The binder covers a surface of its target, a TIGR03668 family PPOX class F420-dependent oxidoreductase, where a largely nonpolar strand lies among loops and helices bearing arginines and lysines. It is a helical minibinder of 77 residues. All structures and outcomes here are computed predictions, untested by experiment.

Target: MRSDLMEFVIGQRVARMASVDTNGRPHVVPICFVLDGTSVIYSAIDLKPKSVETKNLRRVRNIANNPSVSILLDRYTEDWAQLGFVILHGAAKVLAQGAERNRAEDLLRKKYSQYEKLLQPGAPMIKINVGRITSWGNLTGVSD

Starting binder: GKSVEEQFRELFLENDVARIMVQQAVEDLDSIEELVAWAKEFAKSQGIEPEAAKLMIEEVLKDDPERLAAFEEEFNR

The predicted pose of the binder on its target:
Amino acid sequence: MRSDLMEFVIGQRVARMASVDTNGRPHVVPICFVLDGTSVIYSAIDLKPKSVETKNLRRVRNIANNPSVSILLDRYTEDWAQLGFVILHGAAKVLAQGAERNRAEDLLRKKYSQYEKLLQPGAPMIKINVGRITSWGNLTGVSD
Amino acid sequence: GKSVEEQFRELFLENDVARIMVQQAVEDLDSIEELVAWAKEFAKSQGIEPEAAKLMIEEVLKDDPERLAAFEEEFNR
């Protein structure tokens, strides 16, 4: 991943993740996320009702059936010289436990101070292995 | 303590991460019963009134009047 792509991604606080249901219909939600290295994204499954299994959440059902996801990160302002976006295409899976899940939690807690109160310890994580990348615009946000 | 409106403002209107969690719950959960359970569990986890979490869900559902009405009915049951 180019350094300007990585800096743009690291600088974003909210992304939009697309997945596909078993009937081919799109599903899009906002996510908090963290980039680990150059090719891995983590996002938390923050809270679910006790009566609902993780595997039955719509996002989780979608990626279990078809792991292909896309993540849009964009900067919109009325100063259009500053517009830019990055689209990450990748494969998603759930991390229910283990050392990688624990590291993902630690990374998310460092990025989002709000997670101190909002993220339950041991929450499942969605891991996205990033493959193809599309980008456009002013990724640095520097104006001259 | 803080009023229901203050809890809604501080935890939802002024907290981008909490707002994202509410939006995700509305999209991830198939049934109104599950969404009501989520709202009550969220309120307990944050030490807020269940009515504050109800307002958060209602704000996300405001443009879907059928789901909104069903949610309000089930929440009050």

Each mutant is built on and compared with the working design, the best so far. Residues belong to the binder unless marked as the target's.

## Mutant 1

Q: What does V17A/A18V/F42V do across helices 2 and 3?

A: It is predicted to diminish binding greatly. V17 rests against target C32, Q114, Y115 and L118, whereas alanine reaches only Q114. V42 largely gives up phenylalanine's packing against target L47 and L118. Lost nonpolar contact is a likely cause.

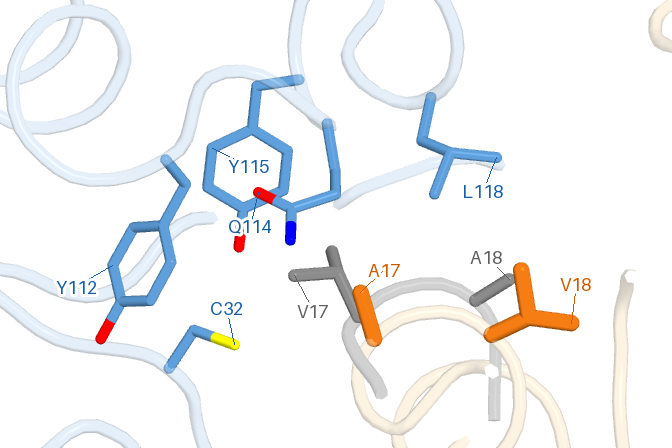
V17A and A18V near target C32, Q114 and L118, with old side chains gray, new ones orange and target residues blue. Throughout, dashed lines are the polar contacts of just the one model drawn; the text counts only contacts that most of the models share.

## Mutant 2

Q: Does removing a charge from helix 3 with E41Q matter?

A: Predicted binding is essentially unchanged. Glutamine keeps the hydrogen bond to target K50's backbone, adds one to target K48's, and packs against target L47 instead of P49. The charge seems dispensable here.

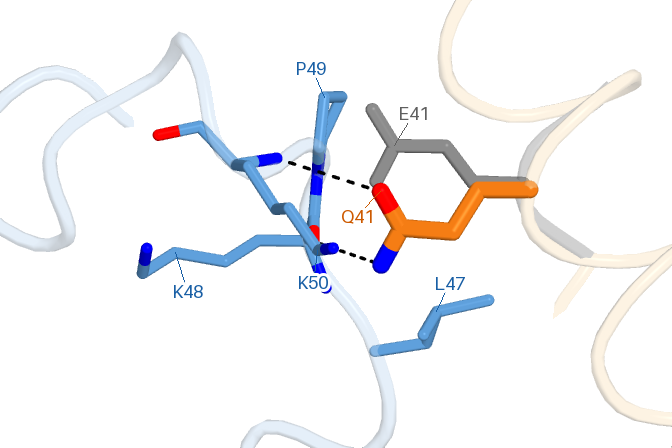
E41Q beside target L47, K48, P49 and K50.

## Mutant 3

Q: How does N15W/W38Y/Q46E fare?

A: The modelled interface deteriorates sharply. Loop residue W15 gains packing against target Q114, but positions 38 and 46 in helix 3 lose their hydrogen bonds to the target backbone at L47 and K117, respectively. Those losses may outweigh the gain.

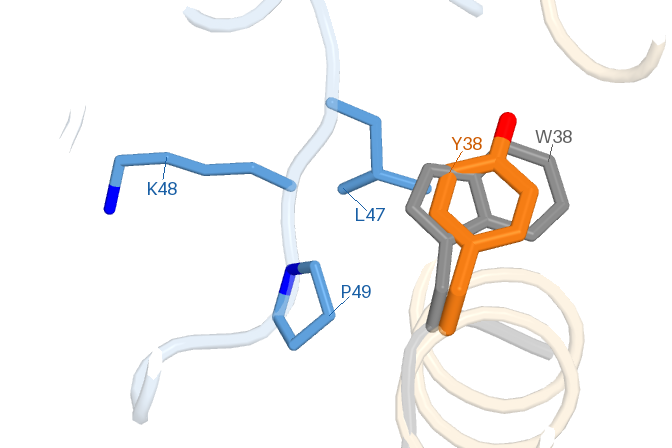
W38Y beside target L47, K48 and P49.

## Mutant 4

Q: What follows from V17I/A18L/I20V in helix 2?

A: Binding is predicted to diminish greatly. I17 gains target Y112 but leaves Y115 and L118, and L18 only grazes that leucine. V20 keeps isoleucine's partners, so suspicion falls on the larger side chains at 17 and 18.

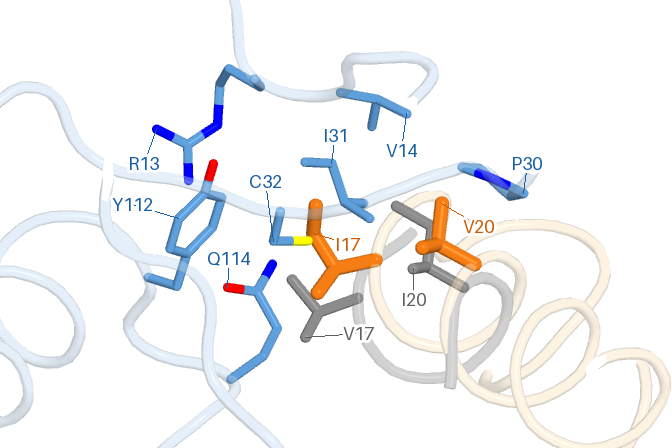
V17I and I20V near target V14, P30, C32 and Y112.

## Mutant 5

Q: How does helix 3 take E34D/F42Y/Q46H?

A: The modelled interface deteriorates severely. Each new side chain keeps its predecessor's partners, so the direct contacts offer no explanation. Elsewhere, A18 leaves target L118 and E41 loses its hydrogen bond to target K50.

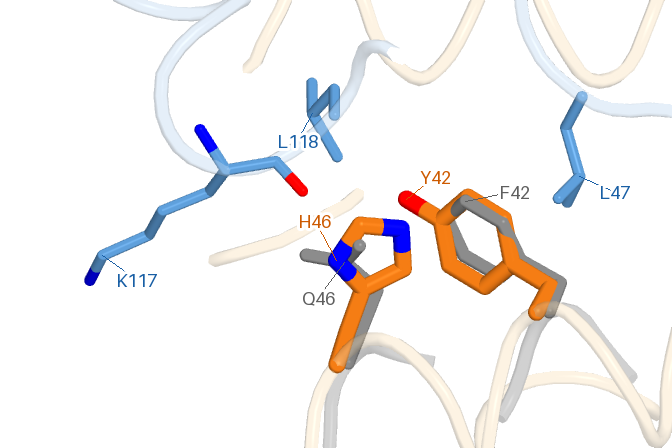
F42Y and Q46H near target L47, K117 and L118.

## Mutant 6

Q: What is the effect of V17I/A18G/A37S?

A: It is predicted to diminish binding. I17 trades target Y115 for Y112, G18 scarcely reaches target L118, and S37 stays against target P49. Glycine may also destabilize helix 2.

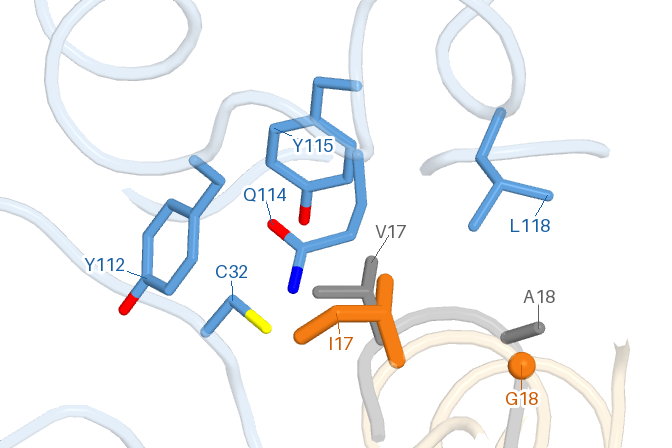
V17I and A18G near target Y112, Y115 and L118.

## Mutant 7

Q: What happens with V17K/Q23T/Q24F in helix 2?

A: The modelled interface deteriorates drastically, and the binder cannot be placed reliably. Previously, Q23 lay against target P30 and Q24 hydrogen bonded to its backbone. Phenylalanine's side chain cannot make that bond, and K17 brings charge to a mostly nonpolar site; either could contribute.

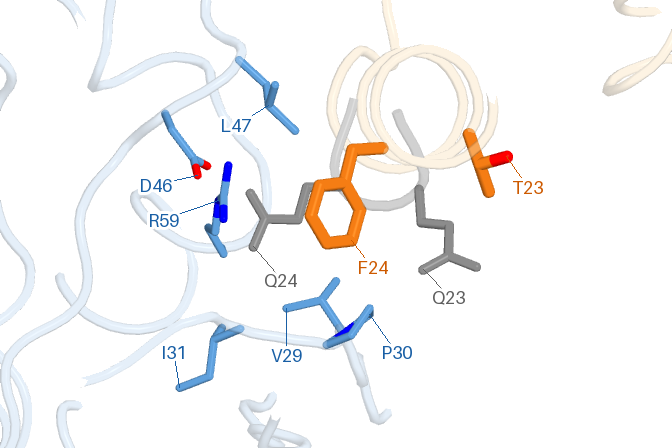
Q23T and Q24F near target V29, P30 and R59.

## Mutant 8

Q: Where does N15D/I20V lead?

A: The modelled interface improves, making this the working design. N15 only brushed target Q114, while aspartate hydrogen bonds to it. V20 adds target C32 to V14, P30 and I31, and D16 gains a salt bridge to target R13. Either mutation could be responsible.

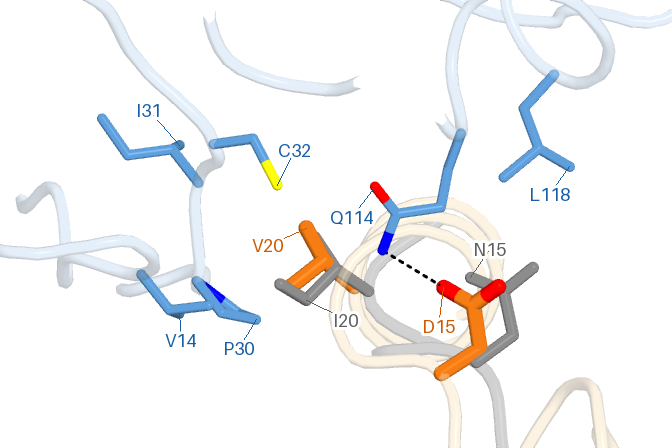
N15D and I20V near target V14, P30, C32 and Q114.

## Mutant 9

Q: What does adding a charge to helix 3 with S45E do?

A: It is predicted to boost binding and is carried forward. Serine had no lasting contact, whereas the longer, acidic glutamate packs against target K48 and forms a salt bridge, plausibly explaining the gain. W38 also shifts from target L47 to D46 and K48.

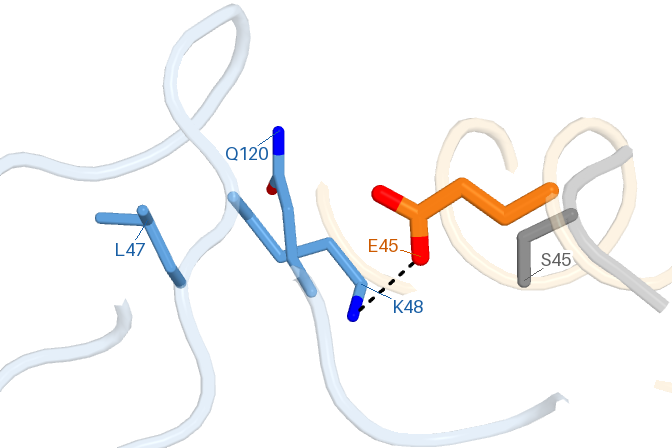
S45E beside target L47, K48 and Q120.

## Mutant 10

Q: How does A18V/D28E/E41I compare?

A: Predicted binding diminishes greatly. At the end of helix 2, E28 keeps the salt bridge to target R59 but loses D28's hydrogen bonds to the backbone of target R58 and R59. Nonpolar I41 forfeits those to target K50 and S51, while V18 still meets target L118. The polar losses probably matter.

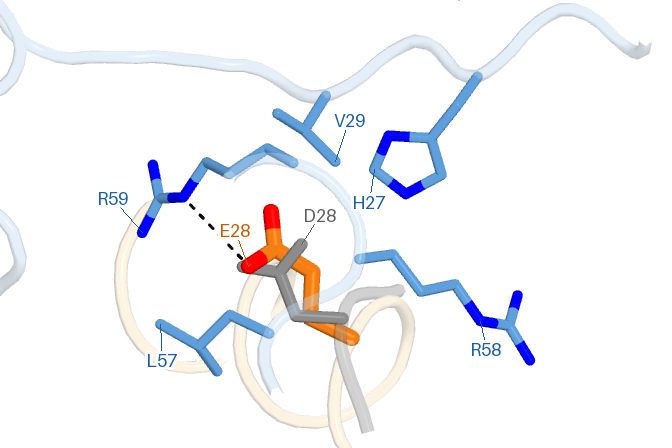
D28E near target H27, R58 and R59.

## Mutant 11

Q: What comes of E41K/E45F in helix 3?

A: The modelled interface deteriorates markedly. F45 lies against target L47 and Q120, without the salt bridge to target K48. K41 finds new hydrogen bonds but puts positive charge beside that same lysine, which may repel it.

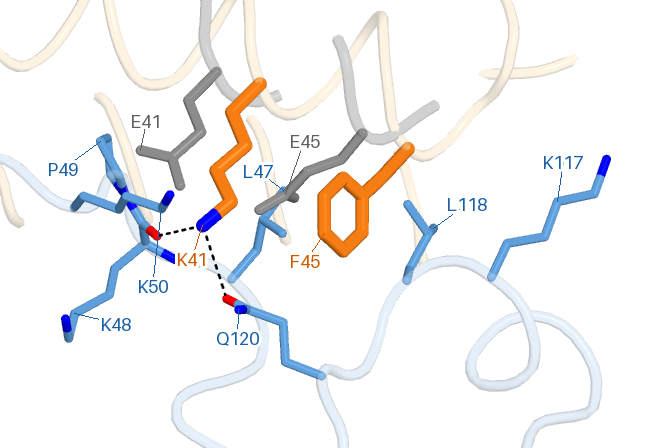
E41K and E45F near target L47, K48 and Q120.

## Mutant 12

Q: What about V20I/D28E/E41I?

A: This combination is predicted to diminish binding steeply. I20 loses target C32, E28 loses the hydrogen bond to target R59's backbone, and I41 exchanges hydrogen bonds for packing against target P49. Mutant 10 shares D28E/E41I, which implicates the pair without separating them.

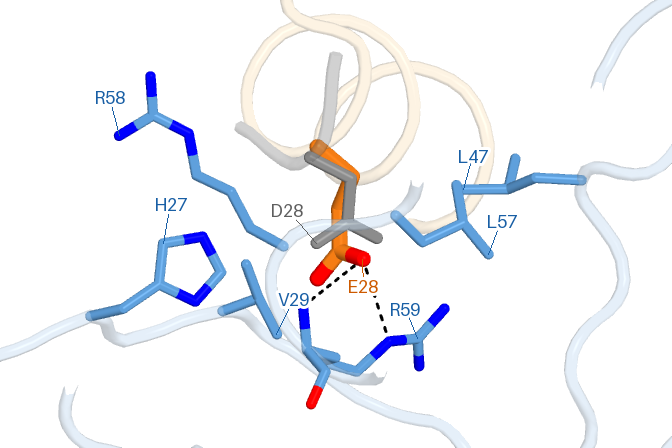
D28E near target V29, L57, R58 and R59.

## Mutant 13

Q: How does the binder respond to D16E/E27M/E41Q?

A: The modelled interface improves, and this becomes the working design. E16 keeps its links to target R13 and Q114 and adds packing against target V14. M27 gives up a backbone hydrogen bond to target H27 but covers target P30 as well as V29. Q41 retains only target K48. Since E41Q alone was neutral earlier, the extra nonpolar contact from helix 2 may explain the gain.

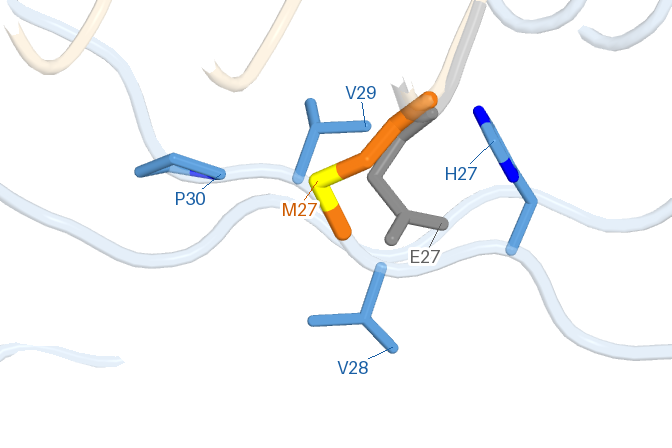
E27M beside target H27, V29 and P30.

## Mutant 14

Q: What does Q46L change in helix 3?

A: Binding is predicted to diminish. Leucine still touches target L118 but cannot reproduce glutamine's hydrogen bond to the backbone of target K117, suggesting that this bond is useful.

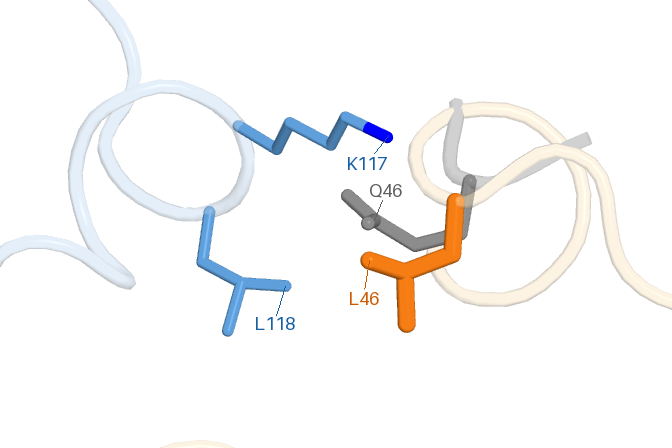
Q46L beside target K117 and L118.

## Mutant 15

Q: How do the longer side chains of V20L/D30E fare?

A: The modelled interface deteriorates sharply. L20 loses target I31 and C32, and nearby E16 loses target R13 and Q114. Loop residue E30 keeps the salt bridges to target R58 and R61, so poor fit at position 20 seems the likelier cause.

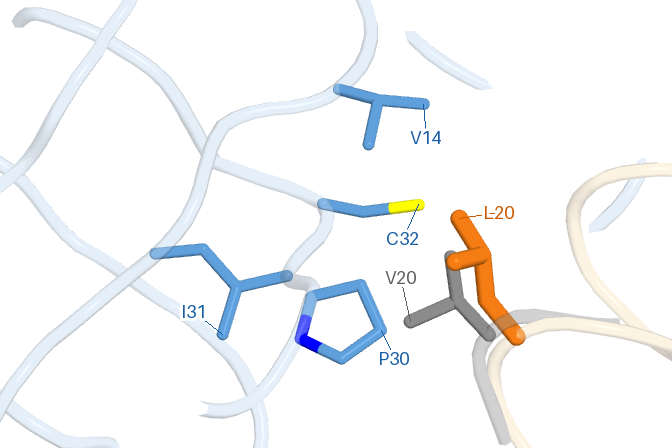
V20L near target V14, P30, I31 and C32.

## Mutant 16

Q: What results from D28L/F42M?

A: Predicted binding diminishes drastically, with no dependable placement of the binder. Leucine cannot replace D28's salt bridge to target R59, and methionine removes the ring that lay against target K48 and L118. Their separate effects are unknown.

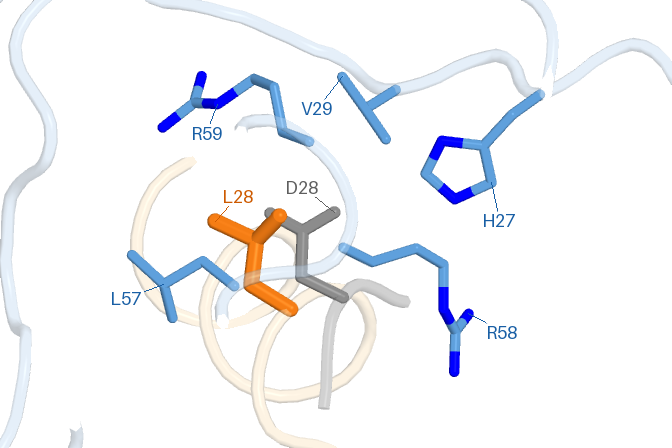
D28L near target H27, L57, R58 and R59.

## What this target wants

The best design is mutant 13, which carries N15D/D16E/I20V/E27M/E41Q/S45E. Its interface is modelled with confidence and improves greatly on the start.

Final binder: GKSVEEQFRELFLEDEVARVMVQQAVMDLDSIEELVAWAKQFAKEQGIEPEAAKLMIEEVLKDDPERLAAFEEEFNR

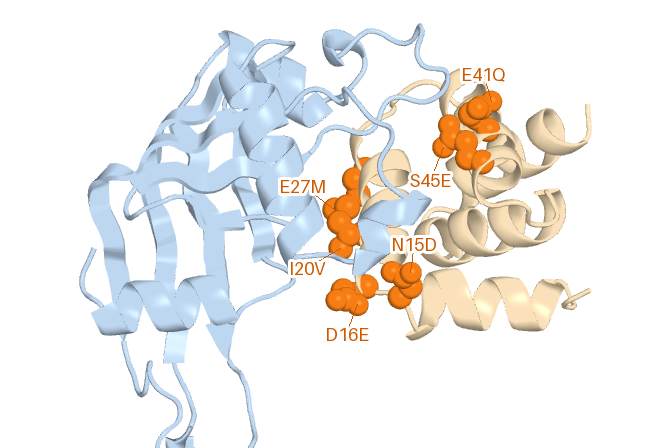
The final complex, with the target pale blue, the binder pale orange and side chains that differ from the start as orange spheres.

The predictions favor closely fitted nonpolar side chains on helix 2: V17 and A18 against target L118, V20 against target V14 and P30 to C32, and M27 over target V29 and P30. On helix 3, they favor keeping aromatic W38 and F42 beside target K48.

Around this core, they favor acids facing the target's basic residues: E16 for target R13, D28 for target R59, D30 for target R58 and R61, and E45 for target K48. Q24 and Q46 supply amides that bond to the target backbone, while position 41 accepts glutamate or glutamine.

The predictions argue against resizing 17 or 18, leucine at 20, replacing D28 or F42, and trading polar contacts for nonpolar ones at 24, 41, 45 or 46. Only E41Q, S45E and Q46L are tested alone, so the other preferences are inferred from combined mutations and modelled contacts.